Single substitutions in a nanobody against uracil-DNA glycosylase

A leucine just short of the target's C terminus lay at the center of the modelled site, surrounded by the nanobody's CDR1 and CDR2. The target was uracil-DNA glycosylase from Actinomycetota, a repair enzyme that removes uracil from DNA. All structures were computed, so every effect on binding is a prediction rather than a measurement.

Target sequence: MNHPIFAGVHPSWNEVLEPLNESIIGIYESISHSDFIPKTDRILAPLHYPLDEIKVVIVGQDPYPNPEYADGFAFSVREEVAPFPASLINIFKELESDLGIALPSSGNLERWSAQGVMLINRTLTTTPGESHAHQRSGWLEITASIIGEVASRGVVGILWGGNAHQLADLFDESSVIKSAHPSPLSAYRGFFGSRPFSRANEVLINRGVTPILW

Starting nanobody: QVQLQESGGGLVQAGGSLRLSCAASGQTSSIIAMGWFRQAPGKEREFVALIDLGNGITYYADSVQGRFTISRDNAETTVYLQMNSLKPEDTAVYYCAAQAPGVSPGRAGRTYWGQGTQVTVSS

Backbone model:
């Protein structure tokens, strides 16, 4: 695959992406006539890591609308970003309460990706300054196919909020961890106290798999 | 680049105790966690215990929770597995493992393995 959108994609994804290739290029061509985020070579950043080493999937909605934040991974921000977006603050508060670890000094979550945590948005692009601008661009079908392939391998799915919960049937029932979304609008209604990090590790450990060092 | 040297295995009666140790050498500054896996005859290798070398948080398989304790030497990259109240089903080859993060784009973390030490629990 020679199109710039596939730059950096790990070869383990080639069979998954072959039937999606024309659709992905078509979506890109339709959105690239206007300003968009993240940059072209970051749109498929979650696929820069090996498919066969994924242990956990965390599903987001779409990129942060601030072009200085979005790095191609769901919820993650560029290393230099401070203060953190509100959802990420709440993720880190739950991390501290769940595992007893110190609050991270960086909002960049690539250290989770390096351990087999796939951080993927349902919609892979948006317009700068506009949340959800590309919801109807065709990304939902693409990411459902990608997440479905990962889920068929028995990985743990962390599903936050109603939109992500629609994907629950793609995962084995014992592999799904559902709760409210970490947004300030919903976090007090079931995200805080949901313990998604320790629960994911309990599933991994019960399968003889190395836990994630969150 | 990382070598793991295990010791402490052997034969013990049920209800007894053993202490395993694993010393890491080489490029140990890249290691973020160390721990133990085991493989009984005819079974797949399974997780036993792990310690995060950065924050000291420990993880245990349900089958060993409350009986085994993983700990570390503050001065060196060495971990210990104290195994109490041993049962015949704990009989296995125990492998030390060390985890390092991915050091290049698109590569997940790597696990280094020791050669294994036999633990046999007789009834």
């Amino acid at each position: 695959m020679n199109h710039p959108i596939f730059a950096g994609v790990h070869p383990s994804w080639n069979e998954v992406l072959e039937p999606l290739n024309e659709s992905i290029i078509g979506i890109y061509e339709s959105i690239s006539h206007s300003d968009f985020i993240p940059k072209t070579d970051r749109i498929l950043a979650p696929l820069h890591y090996p498919l066969d080493e994924i242990k956990v999937v965390i599903v987001g909605q779409d990129p942060y609308p601030n072009p200085e934040y979005a790095d191609g991974f769901a919820f993650s921000v560029r290393e230099e970003v401070a203060p953190f977006p509100a959802s990420l603050i709440n993720i880190f508060k739950e991390l501290e309460s769940d595992l007893g670890i110190a609050l991270p000094s960086s909002g960049n979550l690539e250290r989770w990706s390096a351990q087999g945590v796939m951080l993927i948005n349902r919609t892979l692009t948006t317009t700068p300054g506009e949340s959800h601008a590309h919801q109807r661009s065709g990304w939902l079908e693409i990411t459902a196919s990608i997440i479905g392939e990962v889920a068929s391998r028995g990985v743990v799915g962390i599903l936050w909020g109603g939109n992500a919960h629609q994907l629950a049937d793609l995962f084995d029932e014992s592999s799904v961890i559902k709760s409210a979304h970490p947004s300030p609008l919903s976090a007090y209604r079931g995200f805080f106290g949901s313990r998604p990090f320790s629960r994911a590790n309990e599933v991994l450990i019960n399968r003889g798999v190395t836990p994630i060092l969150w | 680049q990382v070598q793991l040297q295990e010791s402490g295995g052997g034969l013990v009666q049920a209800g007894g105790s053993l202490r395993l140790s694993c010393a890491a050498s080489g490029q140990t500054s890249s290691i973020i966690a160390m721990g133990w896996f085991r493989q009984a005859p005819g079974k797949e290798r399974e997780f036993v215990a792990l310690i995060d070398l950065g924050n000291g948080i420990t993880y245990y398989a349900d089958s060993v929770q409350g009986r085994f304790t993983i700990s570390r030497d503050n001065a060196e990259t060495t971990v210990y597995l104290q195994m109490n109240s041993l049962k015949p089903e704990d009989t296995a080859v125990y492998y030390c493992a060390a985890q390092a993060p991915g050091v290049s784009p698109g590569r997940a973390g790597r696990t280094y393995w020791g050669q294994g030490t036999q633990v046999t629990v007789s009834s």

Residues were numbered sequentially along each chain, not by an antibody scheme. Each substitution was made in the nanobody and compared with the running best, initially the starting design.

Step 1 was G109V in CDR3, where the glycine formed a backbone-to-backbone hydrogen bond with target A114. The result was a large predicted gain, and the substitution was carried forward. Valine kept the bond and packed against target A114 and Q115, while framework residue F47 gained a backbone hydrogen bond to target G208. The branched side chain probably covered helix surface that glycine had left bare.

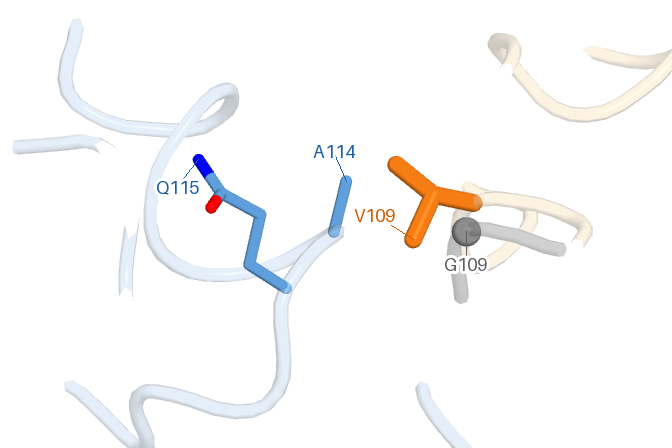
G109V beside target A114 and Q115, with the old residue in gray, the new one in orange and target residues in blue. The close-ups each come from a single predicted structure, whose polar contacts are dashed; the text follows the consensus of the predictions, so the two can differ.

Step 2, G54D, replaced a CDR2 glycine that had no consistent contact with the target. The prediction was essentially unchanged, and glycine stayed. Aspartate found no partner either, suggesting that its charge faced solvent.

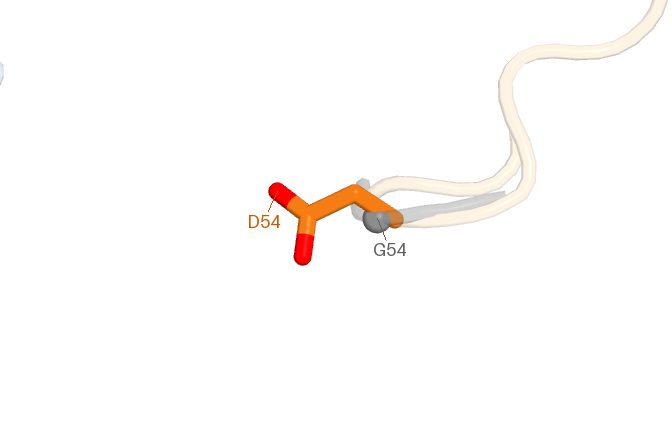
G54D, with no target residue near enough to be drawn.

In step 3, D52W changed a CDR2 aspartate that lay against target L213. The variant underperformed badly in silico and was dropped. It could not be placed reliably on the target, so its contacts were unknown. The indole may have been too bulky for the space beside the leucine.

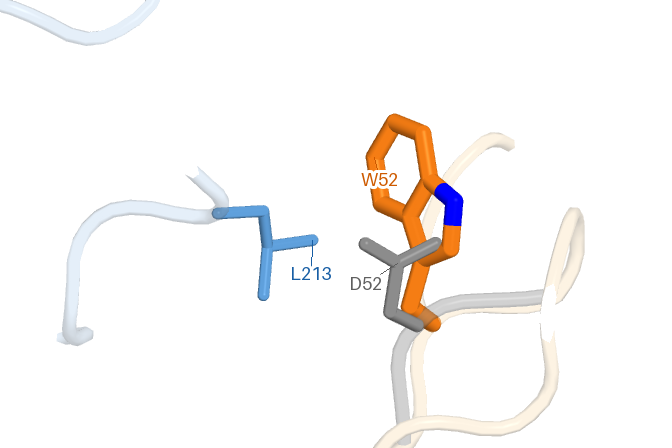
D52W next to target L213.

Step 4 introduced P101L at a CDR3 proline with no lasting target contact. It came out about level in the prediction and was not kept. Leucine likewise made no stable contact, and framework F37 lost its packing against target T210 without evident cost.

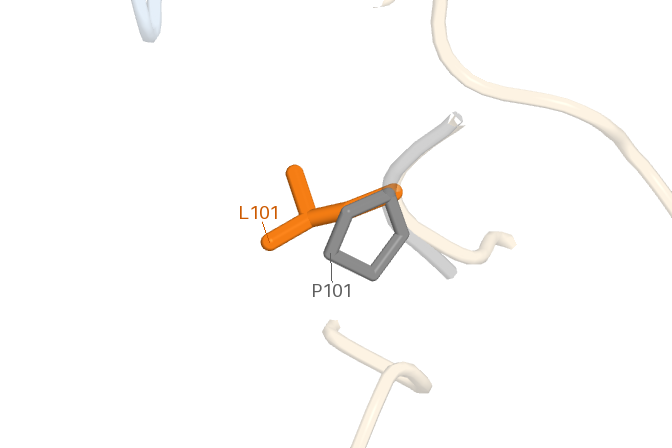
P101L, with no target residue within drawing range.

Step 5 was N55D, at a CDR2 asparagine that grazed target I101. The modelled interaction became much weaker, and asparagine was retained. No dependable binding geometry emerged. Because the two side chains are similar in size, the likelier cause was the new negative charge near a hydrophobic residue.

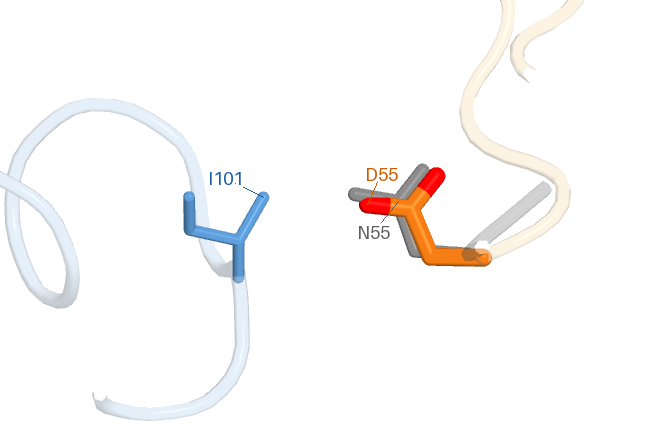
N55D near target I101.

Step 6, A33T, altered a CDR1 alanine in marginal contact with target L213. A large predicted loss followed, leaving the running best as it was. The variant's placement was uncertain, but threonine's branch and hydroxyl may have crowded a tight, nonpolar spot.

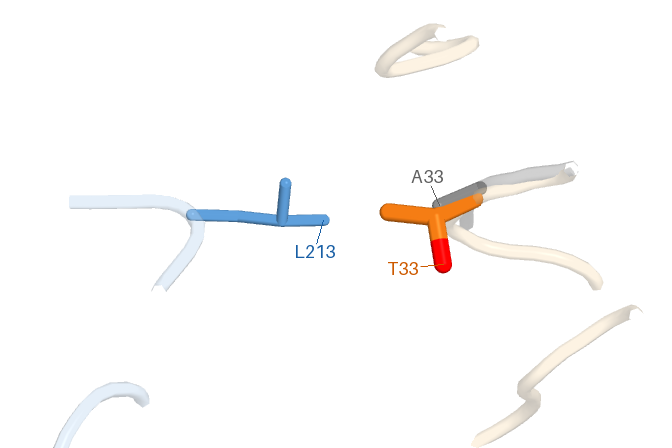
A33T laid onto the earlier design's pose, with target L213.

In step 7, A108H replaced a CDR3 alanine that brushed target Y49, P50, E53 and A114. The prediction hardly moved, so alanine remained. Histidine packed against target Y49 and P50, and nanobody Q99 met target T210. These added contacts did not explain the flat result.

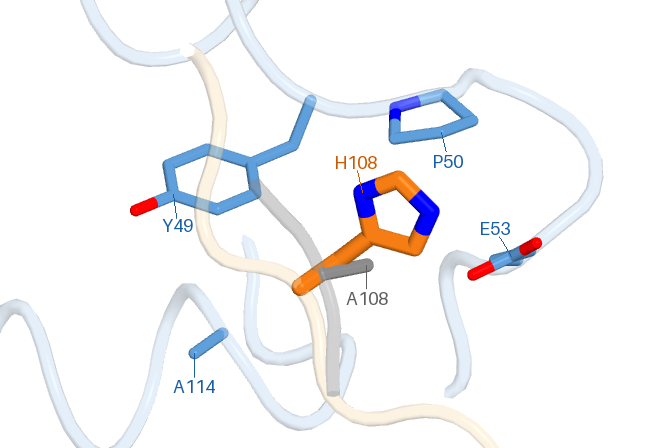
A108H among target Y49, P50, E53 and A114.

Step 8 made G106I in CDR3, where glycine lightly touched target H48, Y49 and E110. This variant came out ahead in the prediction, making G109V+G106I the running best. Isoleucine rested on target H10, while the neighboring nanobody residue R107 gained packing against target Y49 and a salt bridge to target E110. Replacing a flexible glycine with a hydrophobic anchor may have settled the loop where the arginine could reach both.

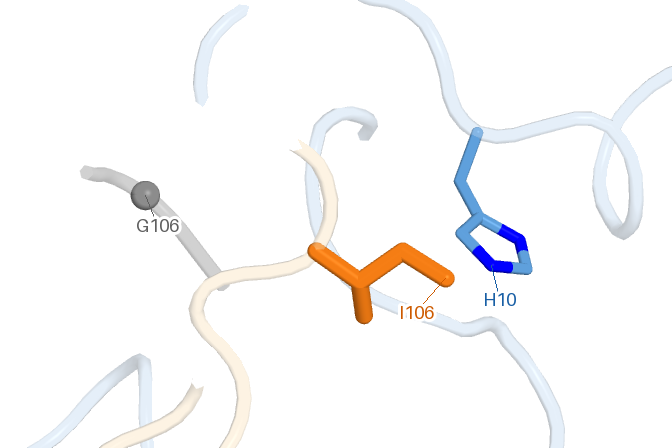
G106I beside target H10, with the old binder laid onto the new pose.

Step 9, A33W, returned to the CDR1 alanine at the edge of target L213. It fell far behind in the prediction and was discarded. Modelling gave no trustworthy complex, plausibly because there was no room for so large a ring.

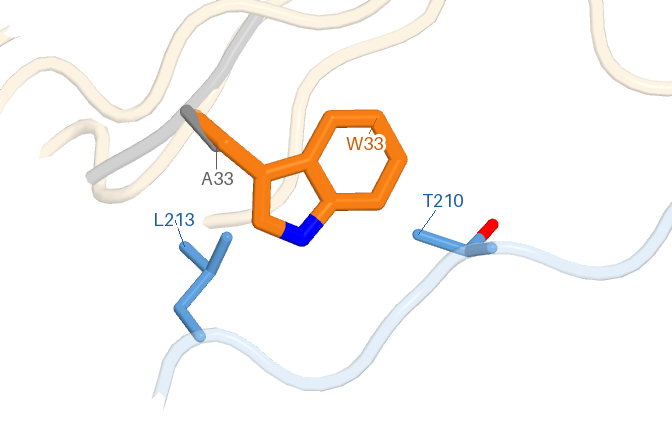
A33W laid onto the earlier design's pose, with target T210 and L213.

Step 10 was L50T, at a CDR2 leucine that sat against target P211. The predicted loss was large, and leucine stayed. The variant had no well-defined position on the target. A shorter, more polar side chain would probably cover the proline's nonpolar ring poorly.

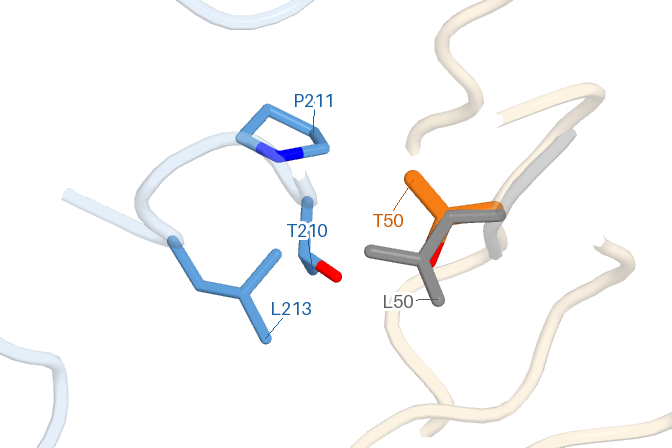
L50T laid onto the earlier design's pose, with target T210, P211 and L213.

In step 11, V109A shortened the CDR3 valine that contacted target A114 and Q115 and shared a backbone hydrogen bond with A114. The modelled interaction grew far weaker, so valine was kept. Alanine only skimmed target E53 and A114. Nanobody F47 lost its hydrogen bond to target G208, and nanobody R107 lost its contacts with target Y49 and E110. New packing of nanobody S104 on target Y49 and nanobody A108 on target E53 did not compensate. Valine's bulk therefore seemed to help position the wider interface.

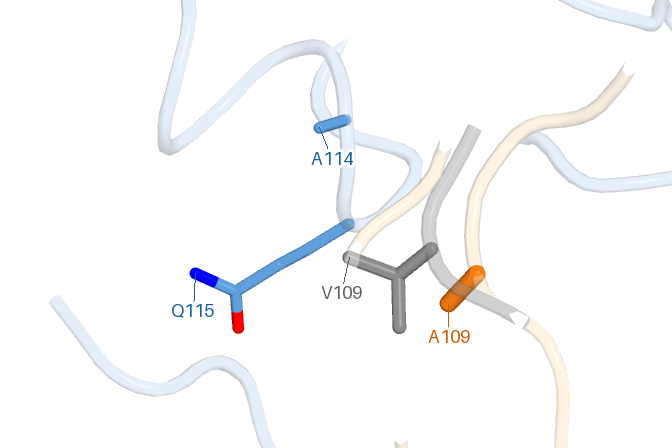
V109A beside target A114 and Q115.

Step 12, L50A, again changed the leucine resting on target P211. The variant strongly underperformed in silico and was set aside. Its binding mode was unresolved, although a lone methyl group would probably leave a gap over the proline.

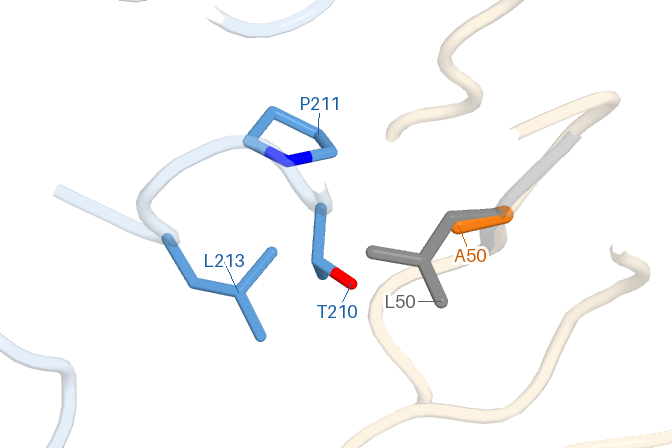
L50A laid onto the earlier design's pose, with target T210, P211 and L213.

Step 13 introduced L50R at the same contact with target P211. It came out far behind in the prediction and was not adopted. Again there was no reliable placement. Arginine offered length, but it probably brought a charge into a nonpolar patch that it also fitted poorly.

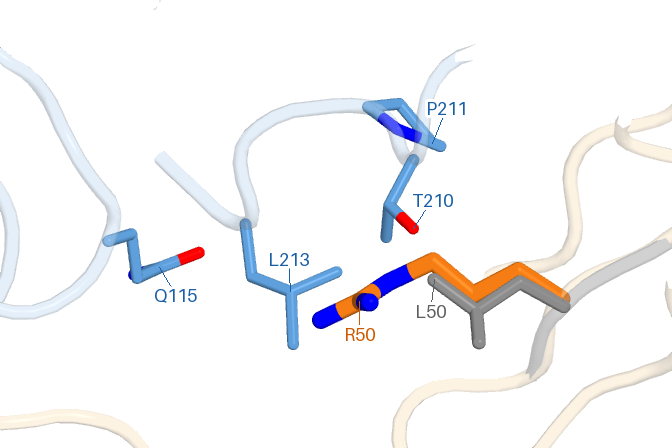
L50R laid onto the earlier design's pose, with target Q115, T210, P211 and L213.

Step 14 was A33G, at the alanine in glancing contact with target L213. It outperformed the running best in silico and was carried forward. Glycine itself still made only slight contact with that leucine, but nanobody I32 now reached target Q115 and nanobody L50 reached target L213. Removing the methyl group may have let the surrounding side chains close in.

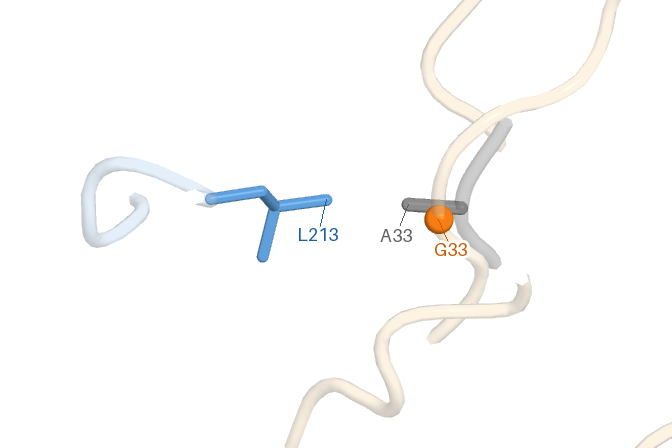
A33G next to target L213.

In step 15, G33M replaced that glycine, which just reached target L213. The outcome was a large predicted loss, and glycine was retained. The complex could not be modelled with confidence. As with threonine and tryptophan, crowding was the likely reason.

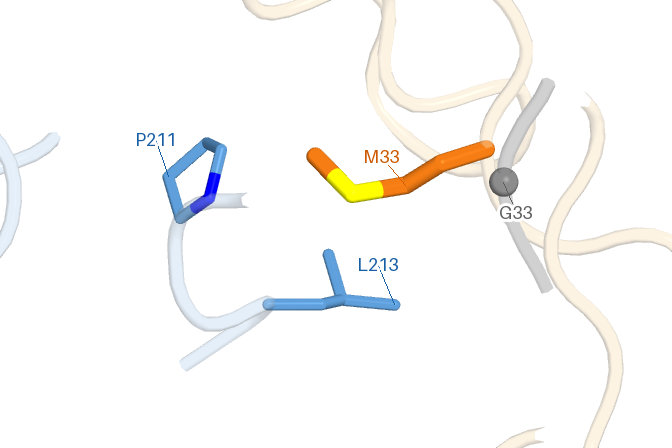
G33M near target P211 and L213.

The best design overall was A33G+G106I+G109V, which came out far ahead of the start in the prediction and had a confidently modelled interface.

Final nanobody: QVQLQESGGGLVQAGGSLRLSCAASGQTSSIIGMGWFRQAPGKEREFVALIDLGNGITYYADSVQGRFTISRDNAETTVYLQMNSLKPEDTAVYYCAAQAPGVSPIRAVRTYWGQGTQVTVSS

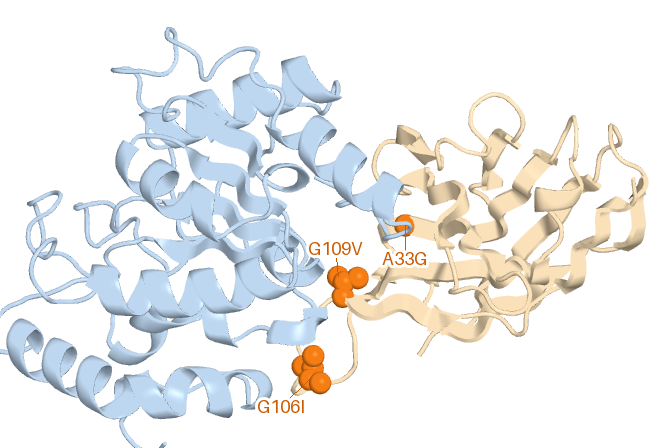
The whole final complex, with the target in pale blue, the nanobody in pale orange and side chains that differ from the start as orange spheres.

Taken together, the predictions favored a binder that closely covered the target's largely nonpolar C-terminal stretch. Nanobody I32, L50, D52 and Y59 surrounded target L213, with F47, L50 and Y59 on target P211, F37 and Q99 on target T210, and I57 on target I101. Among the residues tried, the preferred ones were leucine at nanobody position 50 and glycine at 33. In CDR3, the predictions favored branched hydrophobic side chains, with valine at 109 against target A114 and Q115 and isoleucine at 106 against target H10. Between them, R107 paired with target E110, although it also lay near the like-charged target R42. The predictions argued against larger side chains at nanobody position 33, short or charged ones at 50, tryptophan at 52, aspartate at 55 and anything smaller than valine at 109. The substitutions tried at nanobody positions 54, 101 and 108 brought no clear predicted benefit.